Changes at the interface between an antibody Fv and a DUF4258 domain-containing protein

The target is a DUF4258 domain-containing protein from Methanomicrobia.
Target sequence: MVMIEYYKHAEDQIKERMIRKEEVEMTIKNPIEVVNGRDDRKIAHKVFDDKVLRVIYEKEDDKIIVVSAYRTNPRRYSRR
Starting Fv, with VH and VL each numbered sequentially from its own first residue: VH: QVQLVESGGGVAQPGRSLRLSCAASGFTFSDHAMHWVRQAPGKGLEWVAGIGHDGNNKYYTDSVKGRFTISRDNSRSTLYLDINSLRAEDTAVYYCARERRSLFIFGLDLWGLGTLVTVSS VL: DIQVTQSPSSLSAFVGDRVTITCRASQGSGEDYNWYQQKPGRAPKLLISSVLGPQRGVPSRFTASGSGTHFTLTISSLQPEDFATYYCQQNDDSDSTAFGGGTKVDIK

In silico complex, binder last:
Amino acid sequence: MVMIEYYKHAEDQIKERMIRKEEVEMTIKNPIEVVNGRDDRKIAHKVFDDKVLRVIYEKEDDKIIVVSAYRTNPRRYSRR
Amino acid sequence: QVQLVESGGGVAQPGRSLRLSCAASGFTFSDHAMHWVRQAPGKGLEWVAGIGHDGNNKYYTDSVKGRFTISRDNSRSTLYLDINSLRAEDTAVYYCARERRSLFIFGLDLWGLGTLVTVSS
Amino acid sequence: DIQVTQSPSSLSAFVGDRVTITCRASQGSGEDYNWYQQKPGRAPKLLISSVLGPQRGVPSRFTASGSGTHFTLTISSLQPEDFATYYCQQNDDSDSTAFGGGTKVDIK
């Protein structure tokens, strides 16, 4: 399986924001949406309860490096 | 070519009603949430209303609730704004704007040229 | 409704200047904001998404930063085609969205 690593600031954010690494990794592995961000980064989204977890990551040969993660609200008029 | 074309603006007296239309072309209209944004002469942008891709979810800025109705007809690729009980402060250029095709990332990535509504006694 | 304060309301600058435009929102828990550019007599266009970065064709001199309730647009070296009005938009944590009051950037 692809190895998932974290930048230091991403680990700090996840801890500060009360986000579990399990949720981050589930979001990367089975997202509801993935889009391309800046600097060759990927942005994955997954819903947990009534919140969206947004994970920004870089993909290298055999690994993924988490850049940032935070929760956001789904917009009601943008939902499908 | 991808475009939005508004129509239905004009001069109206206070208390009257007006329907604005926005015809979409060059993209799959039913994939996108849609918005109305207005701009009073010489003033800034004001978000007015938004509607989900299927027409079920509708949202309004506080100053227009109860007077304005946003709607859409996906079979005709057309967005509407019904403006009732017109007031002088409703005088503005009304823009139709397309929300980007995304579940969770907002952005108004396509705009029409606008239609002018002037409310005068 | 979200209240967004944008400053300055106008500025005059020379070509080559660095300019910074700031927005402050009354609330917000994420980083969902956008910047729009509007030239006279034209509709606004999306310039930068906080999440996705600059739109296609936007020069690298345009950068956006900030989080929570404070966010900025910086033009590192102002060019003649950049004279326009800029609007921020904040739309996280809400059923609605709000624009800042705008910043008119004029040539000095």
């Amino acid at each position: 399986m692809v190895m998932i690593e974290y930048y230091k600031h991403a680990e700090d954010q996840i801890k500060e924001r009360m986000i579990r690494k399990e949720e981050v990794e589930m979001t990367i592995k089975n997202p509801i949406e993935v889009v391309n961000g800046r600097d060759d980064r990927k942005i994955a989204h997954k819903v947990f309860d009534d919140k969206v977890l947004r994970v920004i990551y870089e993909k290298e040969d055999d690994k993924i490096i988490v850049v940032s993660a935070y929760r956001t609200n789904p917009r009601r008029y943008s939902r499908r | 070519q991808v475009q939005l074309v508004e129509s239905g603006g004009g001069v109206a007296q206070p208390g009257r009603s007006l329907r604005l239309s926005c015809a979409a072309s060059g993209f799959t209209f039913s994939d996108h949430a849609m918005h109305w944004v207005r701009q009073a002469p010489g003033k800034g942008l004001e978000w007015v209303a938004g509607i989900g891709h299927d027409g079920n979810n509708k949202y309004y800025t506080d100053s227009v609730k109860g007077r304005f109705t946003i709607s859409r007809d996906n079979s005709r690729s057309t967005l509407y704004l019904d403006i009732n009980s017109l007031r002088a402060e409703d005088t503005a250029v009304y823009y139709c704007a397309r929300e980007r095709r995304s579940l969770f990332i907002f952005g108004l990535d396509l705009w029409g040229l606008g239609t002018l509504v002037t409310v005068s006694s | 409704d979200i209240q967004v304060t944008q400053s300055p309301s106008s500025l005059s600058a020379f070509v080559g200047d660095r300019v910074t435009i700031t927005c402050r929102a009354s609330q917000g828990s994420g980083e969902d904001y956008n910047w729009y550019q509007q030239k006279p007599g034209r509709a606004p266009k999306l310039l930068i998404s906080s999440v996705l970065g600059p739109q296609r064709g936007v020069p690298s001199r345009f950068t956006a930063s900030g989080s929570g309730t404070h966010f900025t647009l910086t033009i590192s070296s102002l060019q003649p085609e950049d004279f326009a009005t800029y609007y921020c938009q904040q739309n996280d944590d809400s059923d609605s969205t709000a624009f800042g009051g705008g910043t008119k950037v004029d040539i000095k």
Structures and outcomes alike are computed, not measured: a model predicted each complex and scored its interface to judge the effect on binding.

Trial 1. The changes were VH Y59H in CDR-H2 and VL G53I in CDR-L2, made together on the starting design, which was the first baseline. The pair was inferior by the score, and the baseline stayed as it was. VH Y59 had lain against target Y77, and H59 held no lasting contact. VL G53 had only brushed target R38, whereas I53 rested on target I43. The whole pose moved: VL L52 reached target Y70, VL P54 lay against R38 and the backbone of VL F62 hydrogen-bonded to R38, but VH L103 lost target R80 and VL V51 lost target R54. The new contacts probably did not make up for the lost ones, though the pair cannot be split.

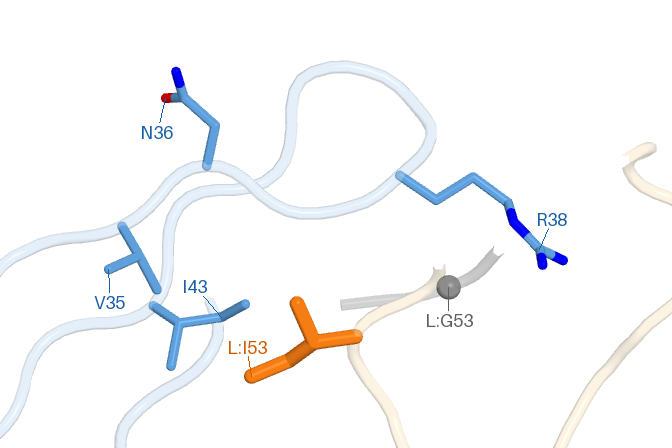
VL G53I, with the old side chain in gray, the new one in orange and target residues V35, N36, R38 and I43 in blue. Each close-up shows one of several predicted models, with close polar atoms joined by dashes; the description keeps to bonds found in a majority of the models.

Trial 2. In CDR-H3, VH R101N/S102R was tried on the same baseline. Predicted binding was unchanged, so the changes were not carried forward. Residue 101 had no lasting contact with the target as arginine or as asparagine. S102 had hydrogen-bonded to target E33; R102 lay against target V35 instead, and VH L103 lost its contact with target I32. Opposite charges might have paired R102 with E33, but no such contact was predicted. The arginine's packing on V35 may roughly have offset what was lost.

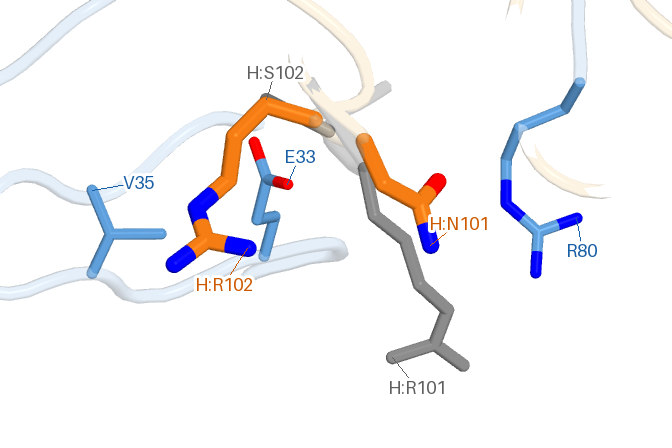
VH S102R and R101N beside target residues E33, V35 and R80.

Trial 3. A single change, VH A33N in CDR-H1, replaced a small apolar residue with a larger polar one. The variant scored about level with the baseline, which was kept. A33 had made only slight contact with target Y77 and S78, and N33 made none that lasted. Elsewhere, VL S94 came to rest against target R75. With so little contact at position 33 before or after, a small effect is unsurprising.

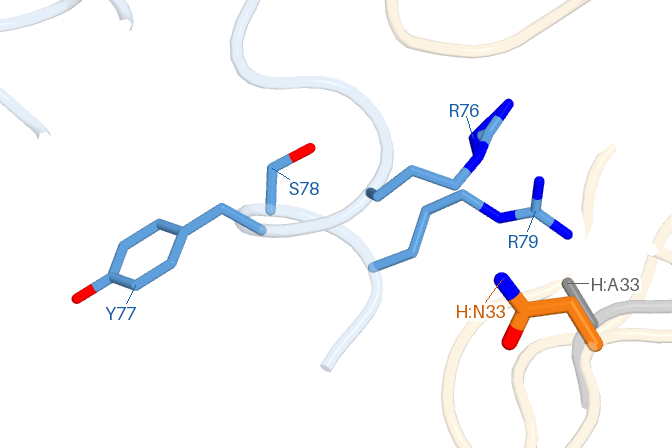
VH A33N near target residues R76, Y77, S78 and R79.

Trial 4. VH G52S in CDR-H2 was combined with VL T97P in CDR-L3. The outcome matched the baseline closely, and neither change was adopted. G52 had no lasting contact, and S52 only skimmed target R79 and R80. VL T97 had grazed target Y77; P97 grazed R79 instead. Two hydrogen bonds appeared elsewhere, from the backbone of VH D31 to R80 and from the backbone of VL D93 to R75, yet the score did not reflect them. The contacts do not say why.

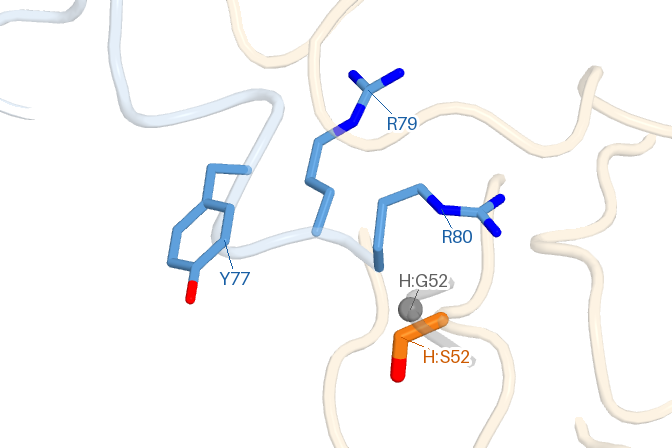
VH G52S with target residues Y77, R79 and R80.

Trial 5. Two changes were made in CDR-H3, VH L103E/I105V. The variant is predicted to bind far worse, and the baseline was retained. L103 had lain against target I32, E33 and R80, with a backbone hydrogen bond to E33, while I105 had covered target H45. The model settled on no reliable pose for the variant, so its new contacts cannot be read. A likely reason is that E103 put a negative charge where an apolar side chain had met I32 and the acidic E33. I105V is the milder swap, shortening an apolar side chain, but its share was not isolated.

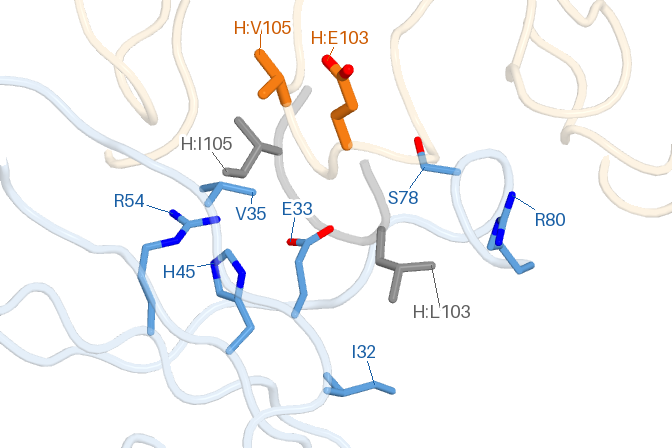
VH L103E and I105V, the variant laid onto the earlier design's pose, with target residues I32, E33, V35, H45, R54, S78 and R80.

Trial 6. VH R101S in CDR-H3 was joined by VL D93Y/S96I in CDR-L3. Predicted binding was again unchanged, and the baseline stood. The backbone of S101 gained a hydrogen bond to target R80, and that of I96 gained one to R79, where S96 had only touched Y77. D93 gave up its hydrogen bond to target N73, and Y93 made just slight contact with P74 and R76. The side chain of VH H53 also hydrogen-bonded to the backbone of R80. Gains and losses may simply have balanced.

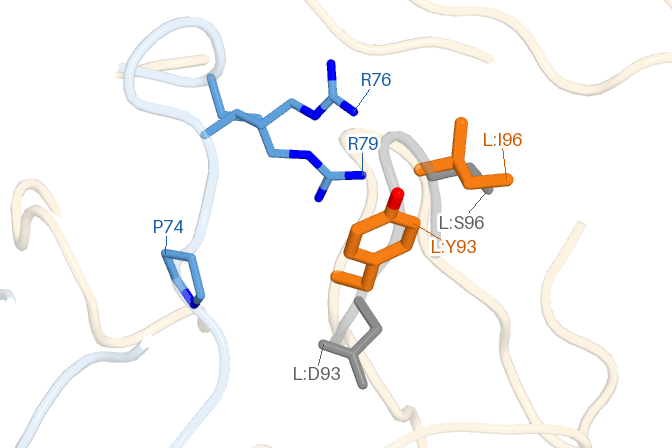
VL D93Y and S96I, the old binder laid onto the new pose, with target residues P74, R76 and R79.

Trial 7. VH E99D in CDR-H3 was tried alone, shortening an acidic side chain while keeping its charge. The variant was superior by the score and became the new baseline. E99 had only grazed target Y77 and S78, and D99 showed no lasting contact at all. The gain therefore belongs to this one change, but the contacts at position 99 do not explain it.

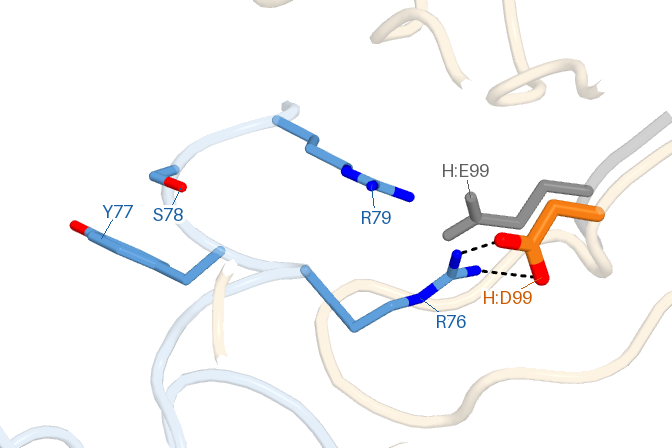
VH E99D with target residues R76, Y77, S78 and R79.

Trial 8. Three aromatic residues went in at once: VH H35Y in CDR-H1, VH D99Y in CDR-H3 and VL N91W in CDR-L3. Predicted binding was greatly reduced, and the baseline with D99 was kept. In that baseline neither H35 nor D99 had a lasting contact, and VL N91 only touched target R75. No dependable pose emerged for the variant. Two of the three replacements are much larger than what they replaced, and D99Y also removed a negative charge from an arginine-rich surface; crowding is a plausible cause, but the trial does not show which change did the harm.

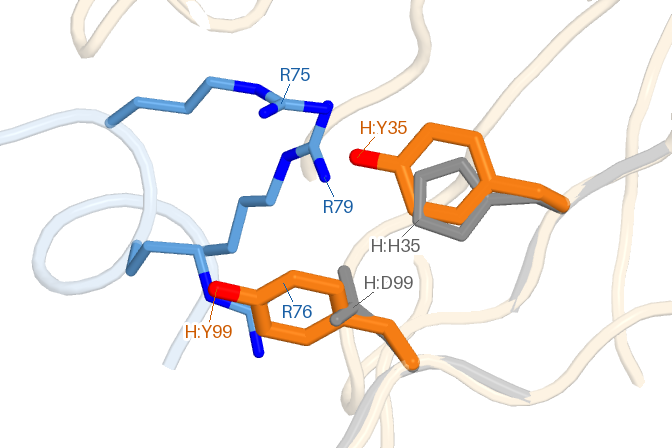
VH D99Y and H35Y, the variant laid onto the earlier design's pose, with target residues R75, R76 and R79.

Trial 9. VH Y59R in CDR-H2 was combined with VL E31K in CDR-L1 and VL P54A in CDR-L2. The score barely separated the variant from the baseline, which remained in place. Y59, which in this baseline lay against target R79, became an arginine resting on Y77 with its positive charge close to that of R76. VL K31 kept the packing of E31 against target Y70 but sat near the like-charged R17. VL A54 lost the faint touch P54 had on R38. The retained packing may have offset the unfavorable pairing of like charges.

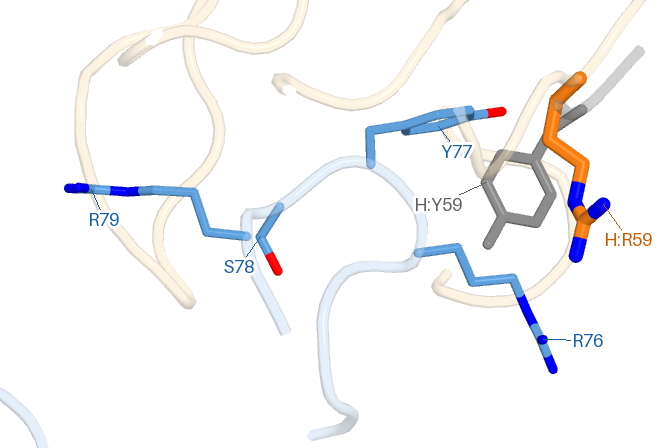
VH Y59R near target residues R76, Y77, S78 and R79.

Trial 10. The changes were VH Y59F/I105S, one in CDR-H2 and one in CDR-H3. The variant was far inferior by the score, and the baseline was left unaltered. Y59 had rested on target R79 and I105 on target H45; no trustworthy pose was found for the replacements. Y59F keeps the aromatic ring and loses only a hydroxyl, whereas I105S swaps an apolar side chain for a small polar one. The second looks the more costly loss, though this is an inference from chemistry, since the two were not tested apart.

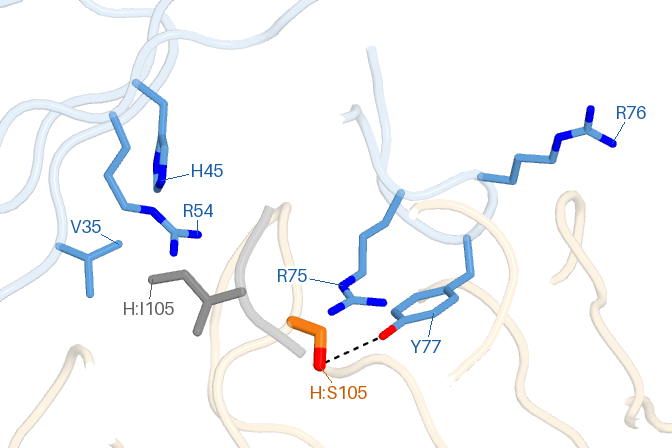
VH I105S with target residues V35, H45, R54, R75, R76 and Y77.

Trial 11. VH Y59A in CDR-H2 and VH R101Q in CDR-H3 were made together with VL N91D in CDR-L3. The combination is predicted to bind better than the baseline and replaced it. A59, though much smaller, lay against target Y77, where Y59 had lain against R79. Residue 101 still had no lasting contact. VL N91 had only skimmed target R75, while D91 packed against it and formed a salt bridge. That pairing of opposite charges is the clearest new contact and may have helped, but the three changes share the credit.

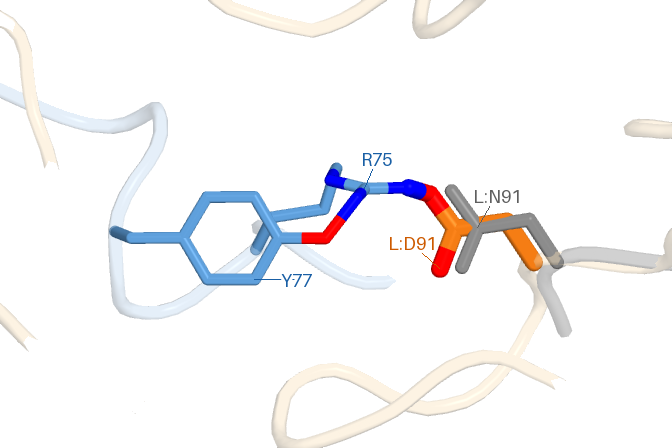
VL N91D with target residues R75 and Y77.

Trial 12. VH F106D in CDR-H3 was paired with VL L52F in CDR-L2. Predicted binding fell sharply, and the baseline was held. F106 had lain against target R75, and VL L52 had made slight contact with target V35, N36, G37, R38 and I43. The variant gave no pose firm enough to interpret. An acid near R75 might have seemed favorable by charge, so the earlier contacts do not explain the drop, nor do they show which change caused it.

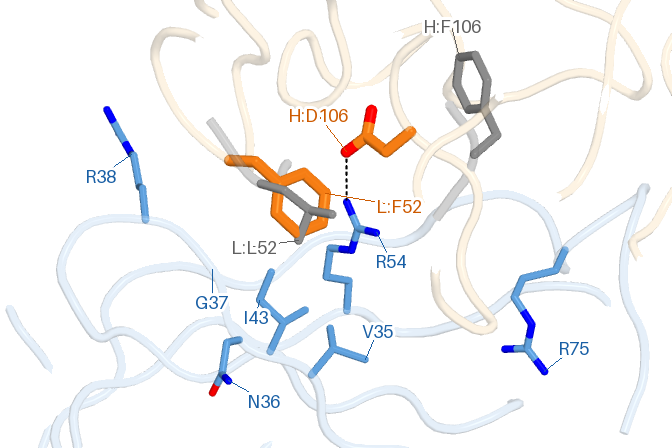
VL L52F and VH F106D with target residues V35, N36, G37, R38, I43, R54 and R75.

Trial 13. VH I51G in CDR-H2 was made together with VH F106Y in CDR-H3. The pair was superior by the score and was carried forward as the baseline. Residue 51 touched target Y77 only lightly before and after. Y106 kept the packing of F106 on target R75, added contact with S78, and hydrogen-bonded to S78 and to the backbone of R75. The backbone of VH F104 also bonded to E33, VH I105 reached V35 and VL D32 hydrogen-bonded to T72, while VH H53 lost its bond to the backbone of R80. The tyrosine's added hydroxyl probably contributed, but I51G was not tested separately.

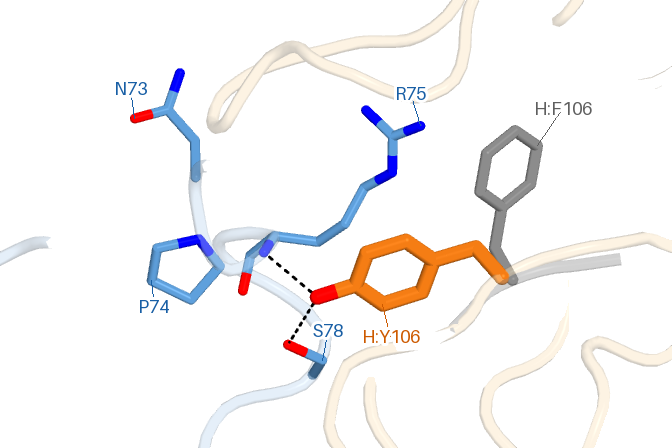
VH F106Y with target residues N73, P74, R75 and S78.

Trial 14. VH Y106I was made alone, putting an apolar, non-aromatic side chain at the same CDR-H3 position. Predicted binding was reduced, and Y106 stayed in the baseline. I106 rested on target Y77 but lost the packing on R75 and S78 and both hydrogen bonds. VH F104 lost its backbone bond to E33 and its packing on V47, and VH I105 lost V35. Isoleucine cannot form side-chain hydrogen bonds, which fits the decline.

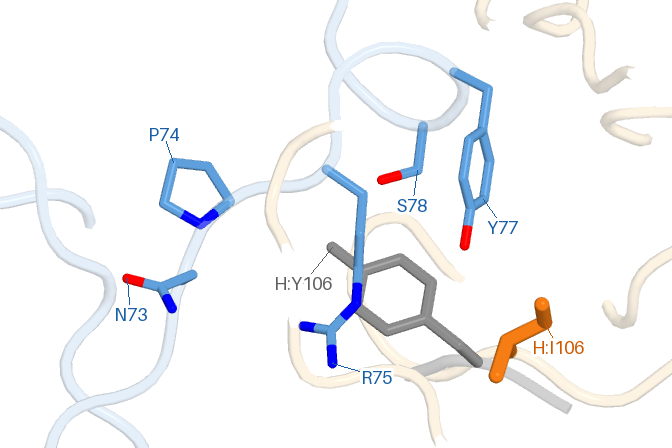
VH Y106I with target residues N73, P74, R75, Y77 and S78.

Trial 15. VH Y106G in CDR-H3 was combined with VL E31Y in CDR-L1. The variant was superior by the score and became the baseline. G106 kept only a faint touch on target R75, giving up both hydrogen bonds, and the backbone bond from VH F104 to E33 also went. VL E31 had packed on target Y70 and formed a salt bridge with R17; Y31 gave up the salt bridge and kept the packing on Y70. Pairing two aromatic residues there may have helped, but the contacts do not explain why losing the tyrosine at 106 was tolerated.

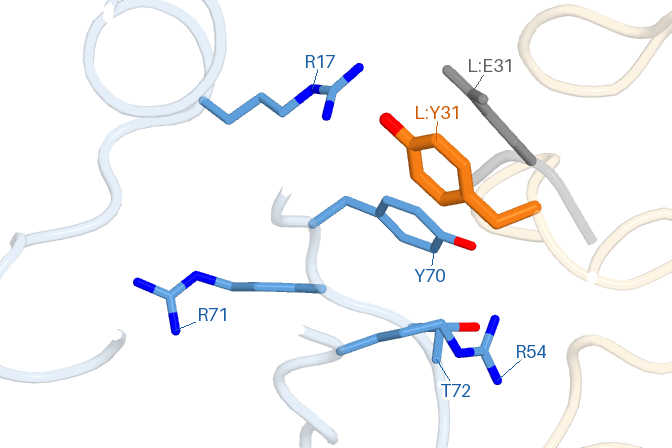
VL E31Y with target residues R17, R54, Y70, R71 and T72.

The design from trial 15 was the best overall, and by the score far superior to the starting Fv. It carries VH I51G, Y59A, E99D, R101Q and F106G, with VL E31Y and N91D.
Final Fv, VH and VL: VH: QVQLVESGGGVAQPGRSLRLSCAASGFTFSDHAMHWVRQAPGKGLEWVAGGGHDGNNKAYTDSVKGRFTISRDNSRSTLYLDINSLRAEDTAVYYCARDRQSLFIGGLDLWGLGTLVTVSS VL: DIQVTQSPSSLSAFVGDRVTITCRASQGSGYDYNWYQQKPGRAPKLLISSVLGPQRGVPSRFTASGSGTHFTLTISSLQPEDFATYYCQQDDDSDSTAFGGGTKVDIK

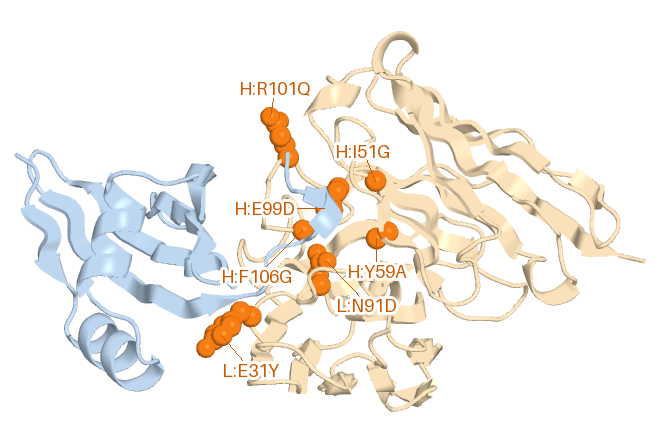
The whole final complex, with the target in pale blue, the binder in pale orange and the side chains that differ from the start as orange spheres.

What this target wants from a binder, as far as the predictions show, is an apolar center in CDR-H3 surrounded by well-placed acids. In the final model VH L103 lies against I32, E33 and R80, F104 against I32, H45, V52 and P74, and I105 against H45. The predictions favor keeping 103 and 105 apolar: both combinations that put a charged or polar residue at one of them fared far worse, although each carried a second change. F104 was never varied, so its importance is inferred from its contacts alone.

Around that center the target offers many arginines, and acids suit them. In the final model VH D99 and VL D91 form salt bridges with R75, and VL D32 forms one with R54. Aspartate at VH 99 is the best supported, having improved the score by itself; VL D91 gained in company. Charge alone is not enough, since VH F106D, made with VL L52F, fared far worse. Added positive charge at VH 102, VH 59 and VL 31 brought no gain.

At VL 31 the predictions favor tyrosine against Y70, though it arrived with VH Y106G. At VH 106, tyrosine beat isoleucine in a direct comparison, yet glycine appeared in the best design, so no simple rule holds there. VH 59 accepted alanine and arginine, while histidine and phenylalanine appeared only in weaker combinations. VH 33 tolerated asparagine without benefit, and VH 101, which made little contact, took several polar residues without evident harm.

The predictions advise against breaking up the apolar stretch at VH 103 to 105, and against placing large aromatics at VH 35, VH 99 and VL 91 all at once. Whether any of these designs binds remains to be tested.